Mutating a minibinder against a Thalassomonas STAS/SEC14 domain protein

The binder covers a patch where helices and loops meet on a STAS/SEC14 domain-containing protein from Thalassomonas. The helices offer mostly nonpolar side chains, while the neighbouring loops add polar and charged groups.

Target sequence: MKEMKKHGVVTLNWQANLLVLRAYGPFNEEGIEAIFHEAQQSVINRQLQSWNRLEILDDETLGSPAVLNRVKDLYTWFENNGCEHTALVVSNCVQIYVAEELLKSKAKIFRDLDAAKKWLSEQP

Starting binder, 74 residues: SSSSSSSSSVSSEERKALKRIVEKRFDDPEFREALRKKFGKKSVDKLKEEALEAADNDNPKKIAEAFMKILYGV

Here is the predicted structure of the unmutated complex.
């Protein structure tokens, strides 16, 4: 049987123009596709021209190279659809390397959630 | 002043956390079965040892590649 069960959970919560996205890994391809659709619909339904994102990763959040390619597509979609500033809260150095080197993320990376929230509150 | 950081080394505390992630992942029977299917008869214990050894690498890239292959490739 080749069909894979979905793995990975994301919660999405809006606080005015801030999308708070919490990721609970690990993710497979089926999981990331479901999240891609859900995140896009959430952004579309808000109809904001400009918004920010706080993305919080648990320590198991990661996926295969195929999953990461899809995450890169989602990040690009966010940037093209009004996401101005992203703070990424990471749990480990693997997530930092992946975000910076493999995904080439424009997110500002934090180890501390409160620092990330403060930084976001200081953006125009 | 630039404190300690001369290189992008992985701290002792972070290595322990990474190894804890390996241990937790390999405690999941569903994951163990998926590994067996992907890598054939290679023992799950051998793959776990490989992942733990990779967590000792000084290069975060090599740690990430091993984790993606072994822990997150299924």
């Amino acid at each position: 049987m080749k069909e894979m069960k979905k793995h990975g959970v994301v919660t999405l919560n809006w606080q005015a123009n801030l999308l708070v996205l919490r990721a609970y890994g690990p993710f497979n391809e089926e999981g990331i596709e479901a999240i891609f659709h859900e995140a896009q619909q959430s952004v579309i339904n808000r109809q904001l021209q400009s918004w920010n994102r706080l993305e919080i990763l648990d320590d198991e959040t990661l996926g295969s190279p195929a999953v990461l390619n899809r995450v890169k597509d989602l990040y690009t979609w966010f940037e093209n659809n009004g996401c101005e500033h992203t703070a990424l809260v990471v749990s480990n150095c693997v997530q930092i390397y992946v975000a910076e080197e493999l995904l080439k993320s424009k997110a500002k990376i934090f180890r501390d959630l409160d620092a990330a929230k403060k930084w976001l509150s200081e953006q125009p | 002043s630039s404190s300690s950081s001369s290189s992008s080394s992985v701290s002792s505390e972070e290595r322990k956390a990474l190894k804890r992630i390996v241990e937790k992942r390999f405690d999941d029977p569903e994951f163990r079965e998926a590994l067996r299917k992907k890598f054939g008869k290679k023992s799950v214990d051998k793959l776990k040892e490989e992942a733990l050894e990779a967590a000792d690498n000084d290069n975060p890239k090599k740690i990430a590649e091993a984790f993606m292959k072994i822990l997150y490739g299924v």

The target's helical surface includes Pro65, Leu68, Cys93, Val94 and Tyr97, bordered by Asp59, Glu60, Asn92 and Arg111 in loops. The binder meets it mainly through helices 2 and 5. All structures and binding outcomes here are computer predictions, not measurements. Each round mutates the template, meaning the best binder so far, and is compared with it.

Round 1. L18P and F67L change binder Leu18, in helix 2 against target Asn92, and binder Phe67, in helix 5 against target Val94. In this variant, the binder's predicted hold on the target is much weaker. No reliable bound arrangement emerges. Proline lacks a backbone amide hydrogen and may disrupt helix 2, though F67L could also contribute.

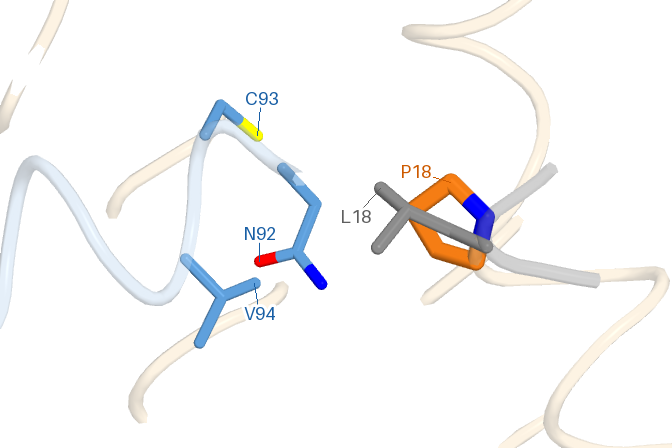
L18P, laid onto the template's pose near target Asn92, Cys93 and Val94, with the old side chain gray, the new one orange and target residues blue. The close-ups each come from a single predicted structure, whose polar contacts are dashed; the discussion ignores those that don't recur across predictions.

Round 2. K61L and A64V both fall in helix 5, where Lys61 rests on target Tyr97 and Ala64 on target Val94 and Tyr97. The pair leaves the design a much weaker binder in the model. Both new side chains keep the same partners, while binder Ile21 loses target Asp59. These contacts hardly explain so large a drop, although valine, branched next to the backbone, may fit this helical site poorly.

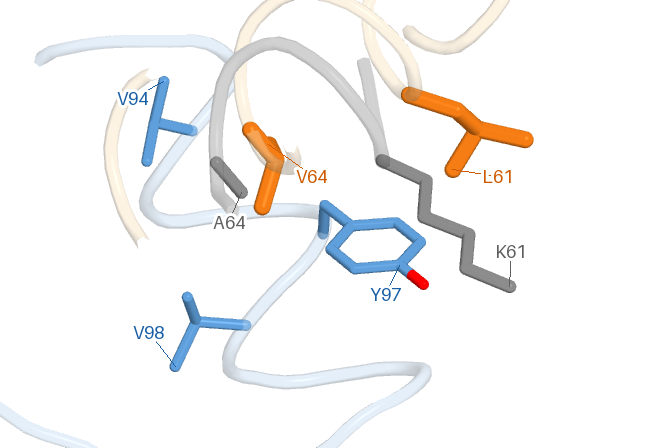
A64V and K61L beside target Val94, Tyr97 and Val98.

Round 3. I21L and F67Y alter binder Ile21, which touches target Asp59 from helix 2, and Phe67, which touches target Val94. Together they make predicted binding essentially no different. The binder shifts, bringing Leu21 against target Glu60 and Leu62, while Tyr67 stays on Val94. One arrangement seems to be traded for a comparable one, and the template stays.

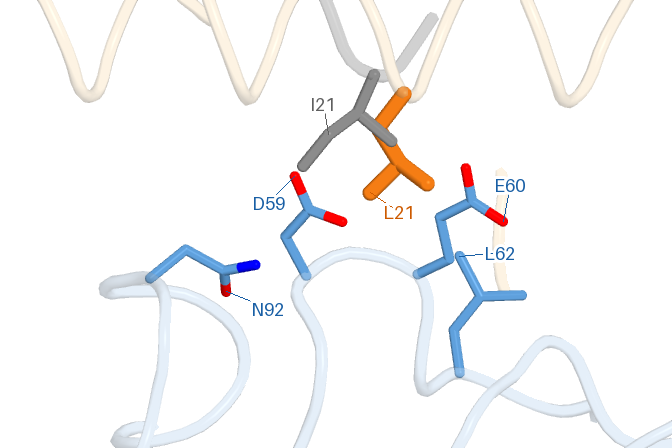
I21L with target Asp59, Glu60, Leu62 and Asn92.

Round 4. M68Q replaces a helix 5 methionine nestled among target Leu62, Pro65, Leu68 and Leu102. In the M68Q variant, the computed hold on the target is weaker. Gln68 only grazes target Leu62, Gly63, Leu68 and Val98. Glutamine is about as long as methionine, but its polar amide is probably a poor match for this greasy hollow.

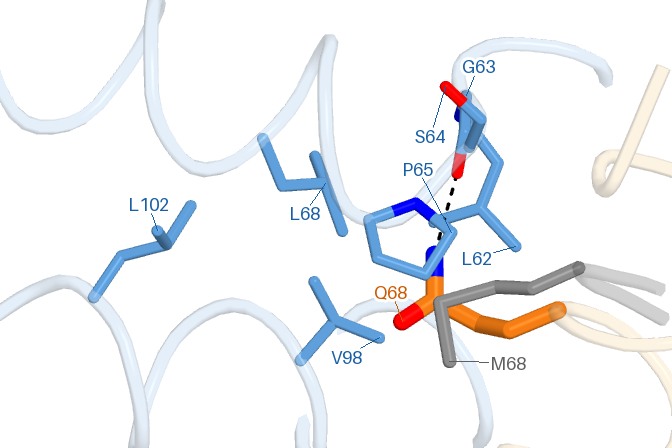
M68Q among target Leu62, Pro65, Leu68, Val98 and Leu102.

Round 5. E14Y changes a helix 2 glutamate that lies against target Asn92 and Cys93, hydrogen bonds to the Cys93 backbone and forms a salt bridge with target Arg111. E14Y leaves the design a far weaker predicted binder. The model cannot place it with confidence. A bulky, neutral ring cannot replace the charge pairing, so the carboxylate is likely an anchor.

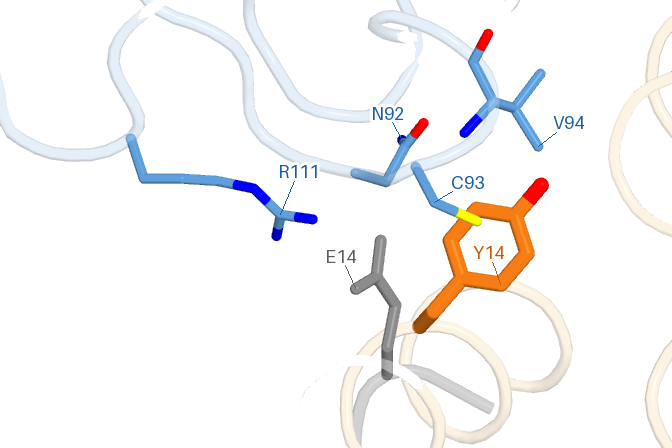
E14Y, overlaid on the template's pose by target Asn92, Cys93 and Arg111.

Round 6. I21V removes a methyl group from the binder side chain that touches target Asp59. It makes predicted binding stronger. Val21 still touches Asp59, and binder Met68 loses contact with target Leu68, so the contacts do not account for the gain. The smaller side chain may let helix 2 settle more comfortably. I21V enters the template.

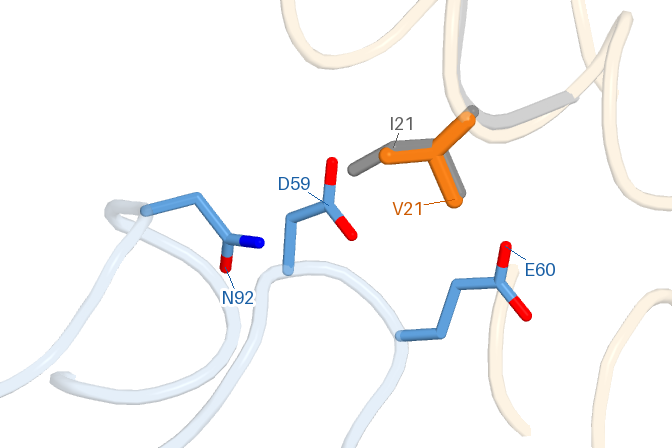
I21V near target Asp59, Glu60 and Asn92.

Round 7. E14D shortens the acid that engages target Asn92, Cys93 and Arg111, and P60V replaces a helix 5 proline that just brushes target Cys93. In this variant, the modelled hold is stronger. Asp14 keeps the backbone hydrogen bond and the salt bridge, while Val60 sits against target Cys93, Val94 and Tyr97. Binder Leu18 gains target Val94 and Met68 gains Pro65, though binder Lys24 loses its salt bridge to target Glu60. Added nonpolar packing around an intact anchor is a plausible cause, but neither mutation can be credited alone. Both are carried forward.

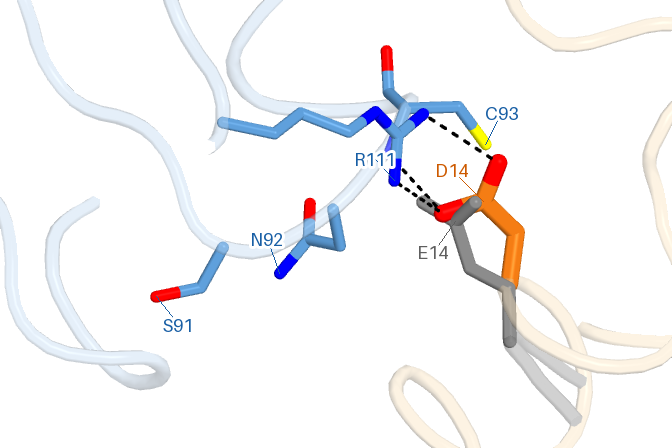
E14D with target Ser91, Asn92, Cys93 and Arg111.

Round 8. A17I, L18I and M68F come together. Binder Ala17 skims target Ser91 and Asn92, Leu18 lies on Asn92 and Val94, and Met68 rests on Pro65. The trio leaves the design an equally good binder by prediction. Ile17 makes only glancing contact, Ile18 keeps leucine's partners, and Phe68 reaches target Pro65, Leu68 and Leu102. Binder Lys24 regains its salt bridge, and binder Tyr72 picks up target Ser64. The hollow apparently accepts another large hydrophobic residue, but the extra contacts bring no net gain and the template stands.

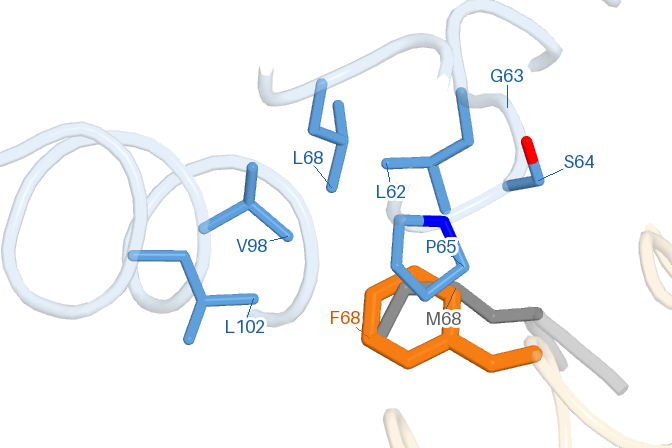
M68F among target Leu62, Pro65, Leu68 and Leu102.

Round 9. S8I and G73N change loop residues near the binder's ends that have no lasting target contact, and A64F enlarges the alanine resting on target Tyr97. The three make computed binding stronger. Ile8 now lies on target Ile96 and Tyr97, Phe64 spreads across target Leu68, Val94, Tyr97 and Val98, and Asn73 remains unengaged. Binder Tyr72 exchanges target Pro26 for Ser64. Burial of more nonpolar surface probably drives the gain, though this round cannot apportion it. All three join the template.

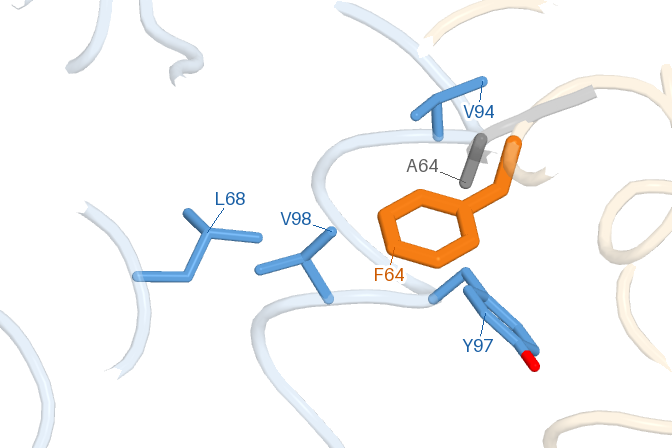
A64F against target Leu68, Val94, Tyr97 and Val98.

Round 10. V10I enlarges a binder loop residue on target Cys93, and F64Y adds a hydroxyl to the ring lying on target Leu68, Val94, Tyr97 and Val98. In this variant, the predicted hold is about unchanged. Ile10 stays on Cys93, and Tyr64 keeps the ring's partners while also reaching target Leu102. Binder Tyr72 loses target Ser64. Either aromatic ring seems able to fill the site, and Phe64 is retained.

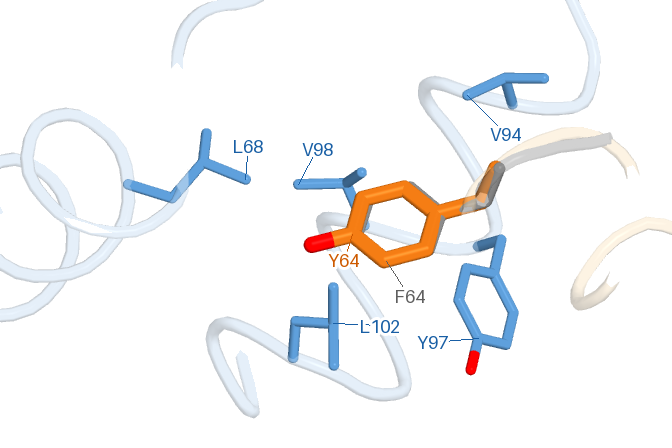
F64Y with target Leu68, Val94, Tyr97, Val98 and Leu102.

Round 11. L18A trims the leucine on target Asn92 and Val94, and I63L reshapes a helix 5 residue on target Val94. They leave the design a much weaker binder in the model. Ala18 no longer reaches the target, whereas Leu63 keeps Val94. Binder Asp14 loses its hydrogen bond to Cys93, and binder Val60 and Phe64 lose some packing. New contacts from binder Phe67 and Tyr72 do not compensate. Removing leucine's bulk may loosen the nearby anchor, although I63L cannot be excluded.

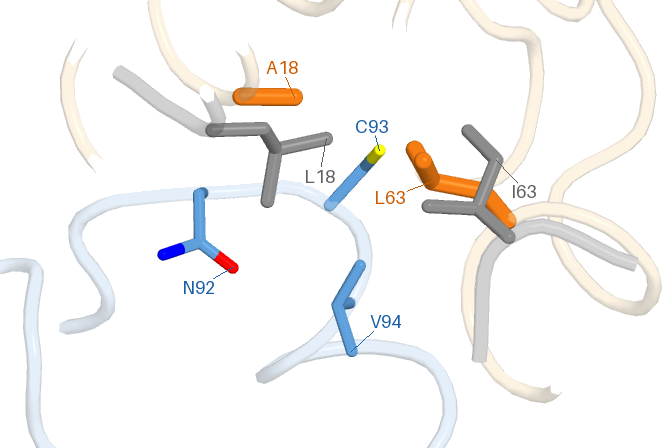
L18A and I63L around target Asn92, Cys93 and Val94.

Round 12. F64I replaces the ring that spans target Leu68, Val94, Tyr97 and Val98. It makes predicted binding much weaker. Ile64 reaches only Val94 and Tyr97, and binder Ile63 comes off Val94. As a lone mutation, it shows that being hydrophobic is not enough here. The ring's reach and flat shape likely matter, and branching near the backbone may also hurt, as suspected for valine in round 2.

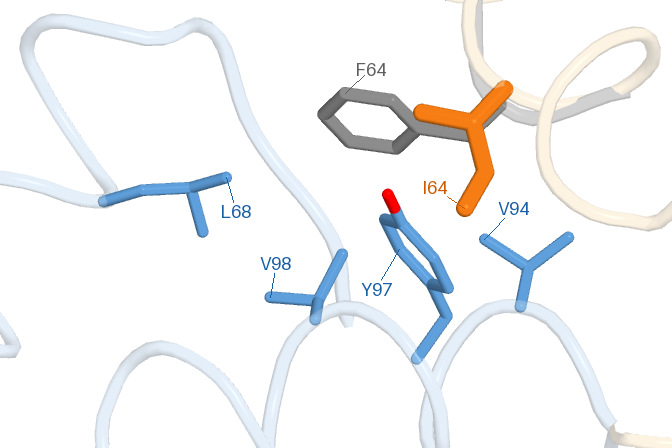
F64I facing target Leu68, Val94, Tyr97 and Val98.

Round 13. S1N changes the binder's first residue, which has no stable target contact, and E30H replaces a helix 3 glutamate hydrogen bonded to target His7. In this variant, the computed hold is essentially unchanged. Neither new residue engages the target, which suggests that the lost hydrogen bond contributes little. Neither mutation is kept.

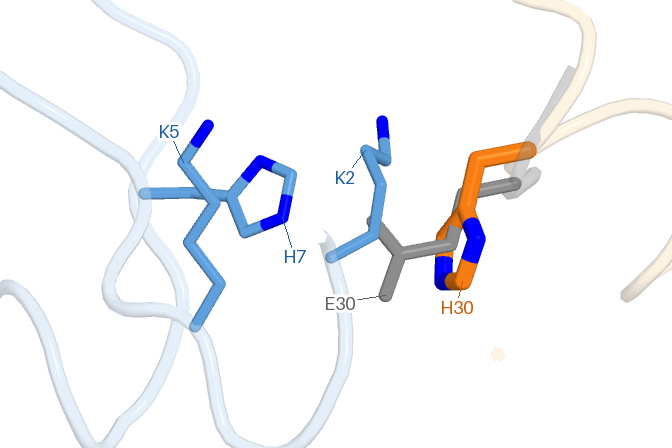
E30H near target Lys2, Lys5 and His7.

Round 14. A17I returns alone, at the helix 2 alanine that skims target Ser91 and Asn92. It leaves the design an equally good predicted binder. Ile17 leans on target Asp59, and binder Ile8 picks up target Glu100. A nonpolar side chain probably gains little against this polar edge, and Ala17 stays.

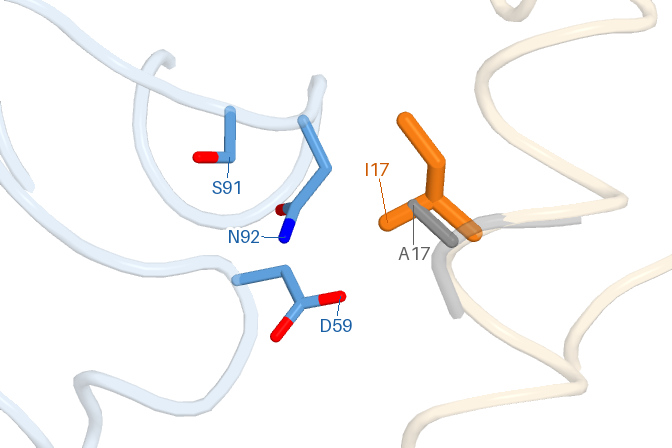
A17I beside target Asp59, Ser91 and Asn92.

Round 15. S9I, K24R and L47K are combined. Binder Ser9, in a loop, brushes target Cys93 and Arg111. Lys24, in helix 2, touches and forms a salt bridge with target Glu60 in the current template, and Leu47, in helix 4, has no steady partner on the target. The set makes modelled binding no different. Ile9 still only brushes the surface, Lys47 stays clear, and Arg24 pairs with both target Asp59 and Glu60. Competition from water may limit the value of the added salt bridge. The template is unchanged.

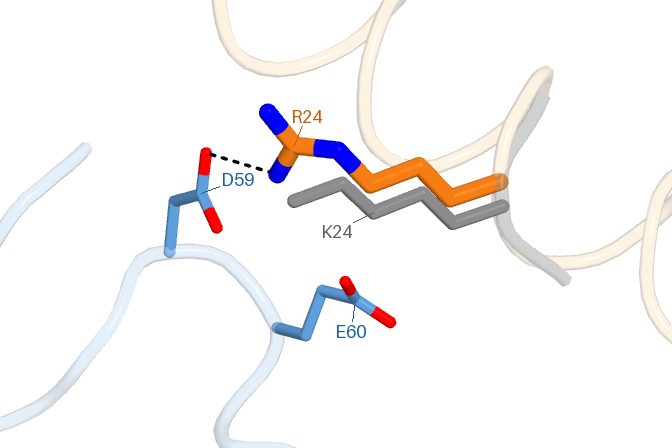
K24R with target Asp59 and Glu60.

Round 16. K61P replaces the helix 5 lysine lying on target Tyr97. In the K61P variant, the predicted hold is about the same. Pro61 also touches Tyr97, so lysine's charge seems dispensable. Proline is often tolerated in a helix's first turn, and the starting binder had one next door at position 60. Lys61 remains.

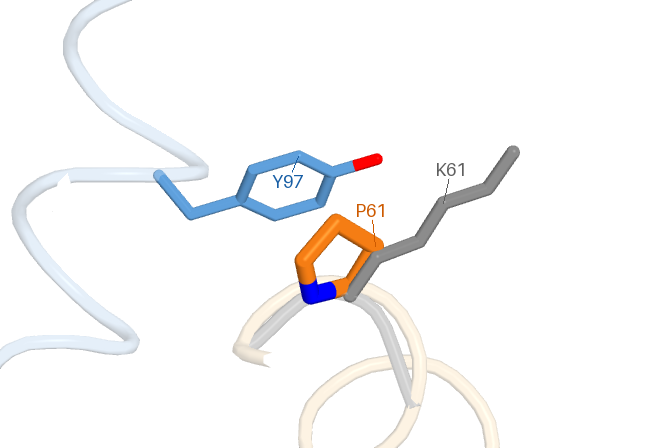
K61P against target Tyr97.

Round 17. V21I restores isoleucine at the binder position touching target Asp59, and F64L replaces the ring on target Leu68, Val94, Tyr97 and Val98. The pair leaves the design a weaker binder by prediction. Ile21 keeps Asp59, while Leu64 holds Val94, Tyr97 and Val98 but misses target Leu68, which binder Met68 now touches. Binder Leu18 loses target Asn92. Both mutations may cost something, since one undoes round 6 and the other shortens the reach of position 64.

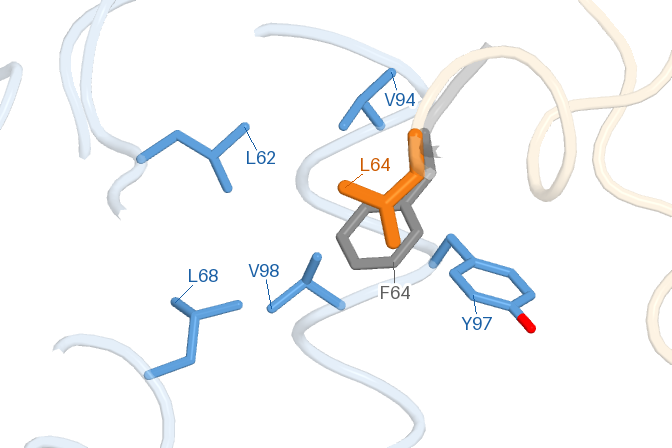
F64L among target Leu62, Leu68, Val94, Tyr97 and Val98.

Round 18. I8V shortens the loop residue on target Ile96 and Tyr97. D14L replaces the aspartate that touches target Asn92, hydrogen bonds to the Cys93 backbone and pairs with Arg111. Together they make predicted binding far weaker. No dependable complex is found. Leucine is near aspartate in size but can make neither polar interaction, so, given round 5, the lost carboxylate is the likelier cause, though I8V is not tested separately.

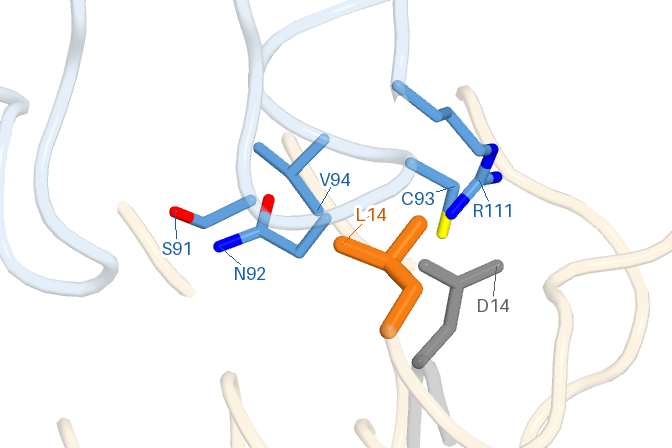
D14L, superposed on the template's pose near target Asn92, Cys93 and Arg111.

Round 19. S1N is tried alone, on the terminal serine with no lasting target contact. In this variant, the modelled hold is unchanged. Asn1 is likewise unengaged, as expected of a loose chain end, and the added contact between binder Ile8 and target Glu100 brings no evident benefit. The mutation is not kept.

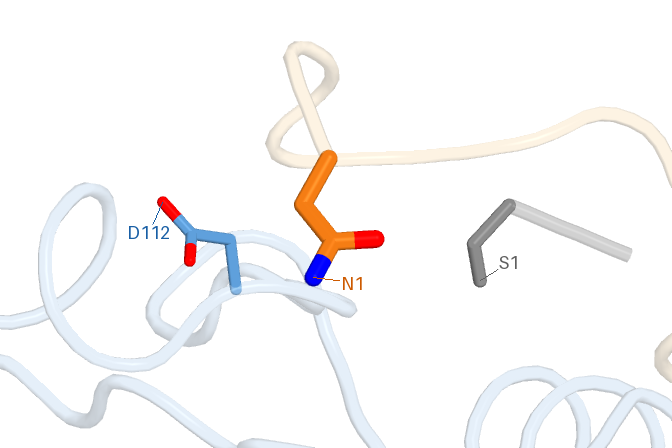
S1N near target Asp112, with the old binder laid onto the new pose.

The best design is the template from round 9, carrying S8I, E14D, I21V, P60V, A64F and G73N. It is predicted to bind far better than the starting binder, with a confidently modelled interface.

Final binder: SSSSSSSISVSSEDRKALKRVVEKRFDDPEFREALRKKFGKKSVDKLKEEALEAADNDNVKKIFEAFMKILYNV

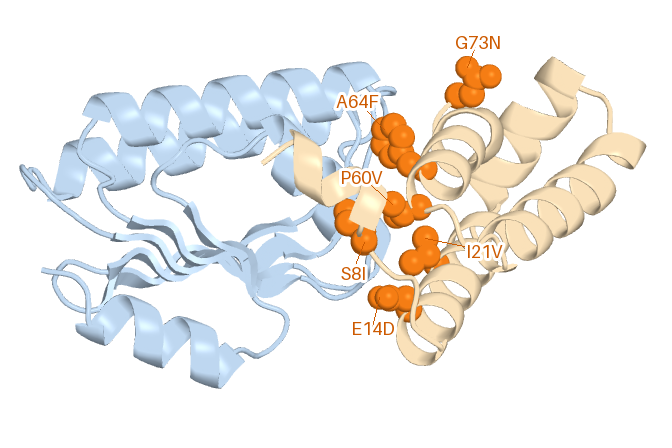
The whole final complex, with the target pale blue, the binder pale orange and side chains that differ from the start as orange spheres.

Against this target, the predictions favor an acidic anchor beside broad nonpolar packing. Binder position 14 needs aspartate or glutamate to meet target Arg111 and the Cys93 backbone. Position 64 does best with an aromatic ring, phenylalanine or tyrosine, spanning target Leu68, Val94, Tyr97 and Val98. Position 18 appears to need leucine or isoleucine against target Asn92 and Val94, and position 68 suits methionine or phenylalanine near target Pro65. Valine is preferred to isoleucine at 21. Binder Ile8 and Val60 extend the packing around target Tyr97, though each arrived with other mutations. Binder Arg20 and Tyr72 also engage the target but are never varied.

The predictions disfavor replacing the acid at 14 with a neutral hydrophobic or aromatic residue, putting glutamine at 68, or using isoleucine at 64. With less certainty, since they were tested in pairs, they also disfavor valine or leucine at 64 and alanine or proline at 18. Changes at binder positions 1, 9, 17, 24, 30 and 47 do little for computed binding, even when they add a contact.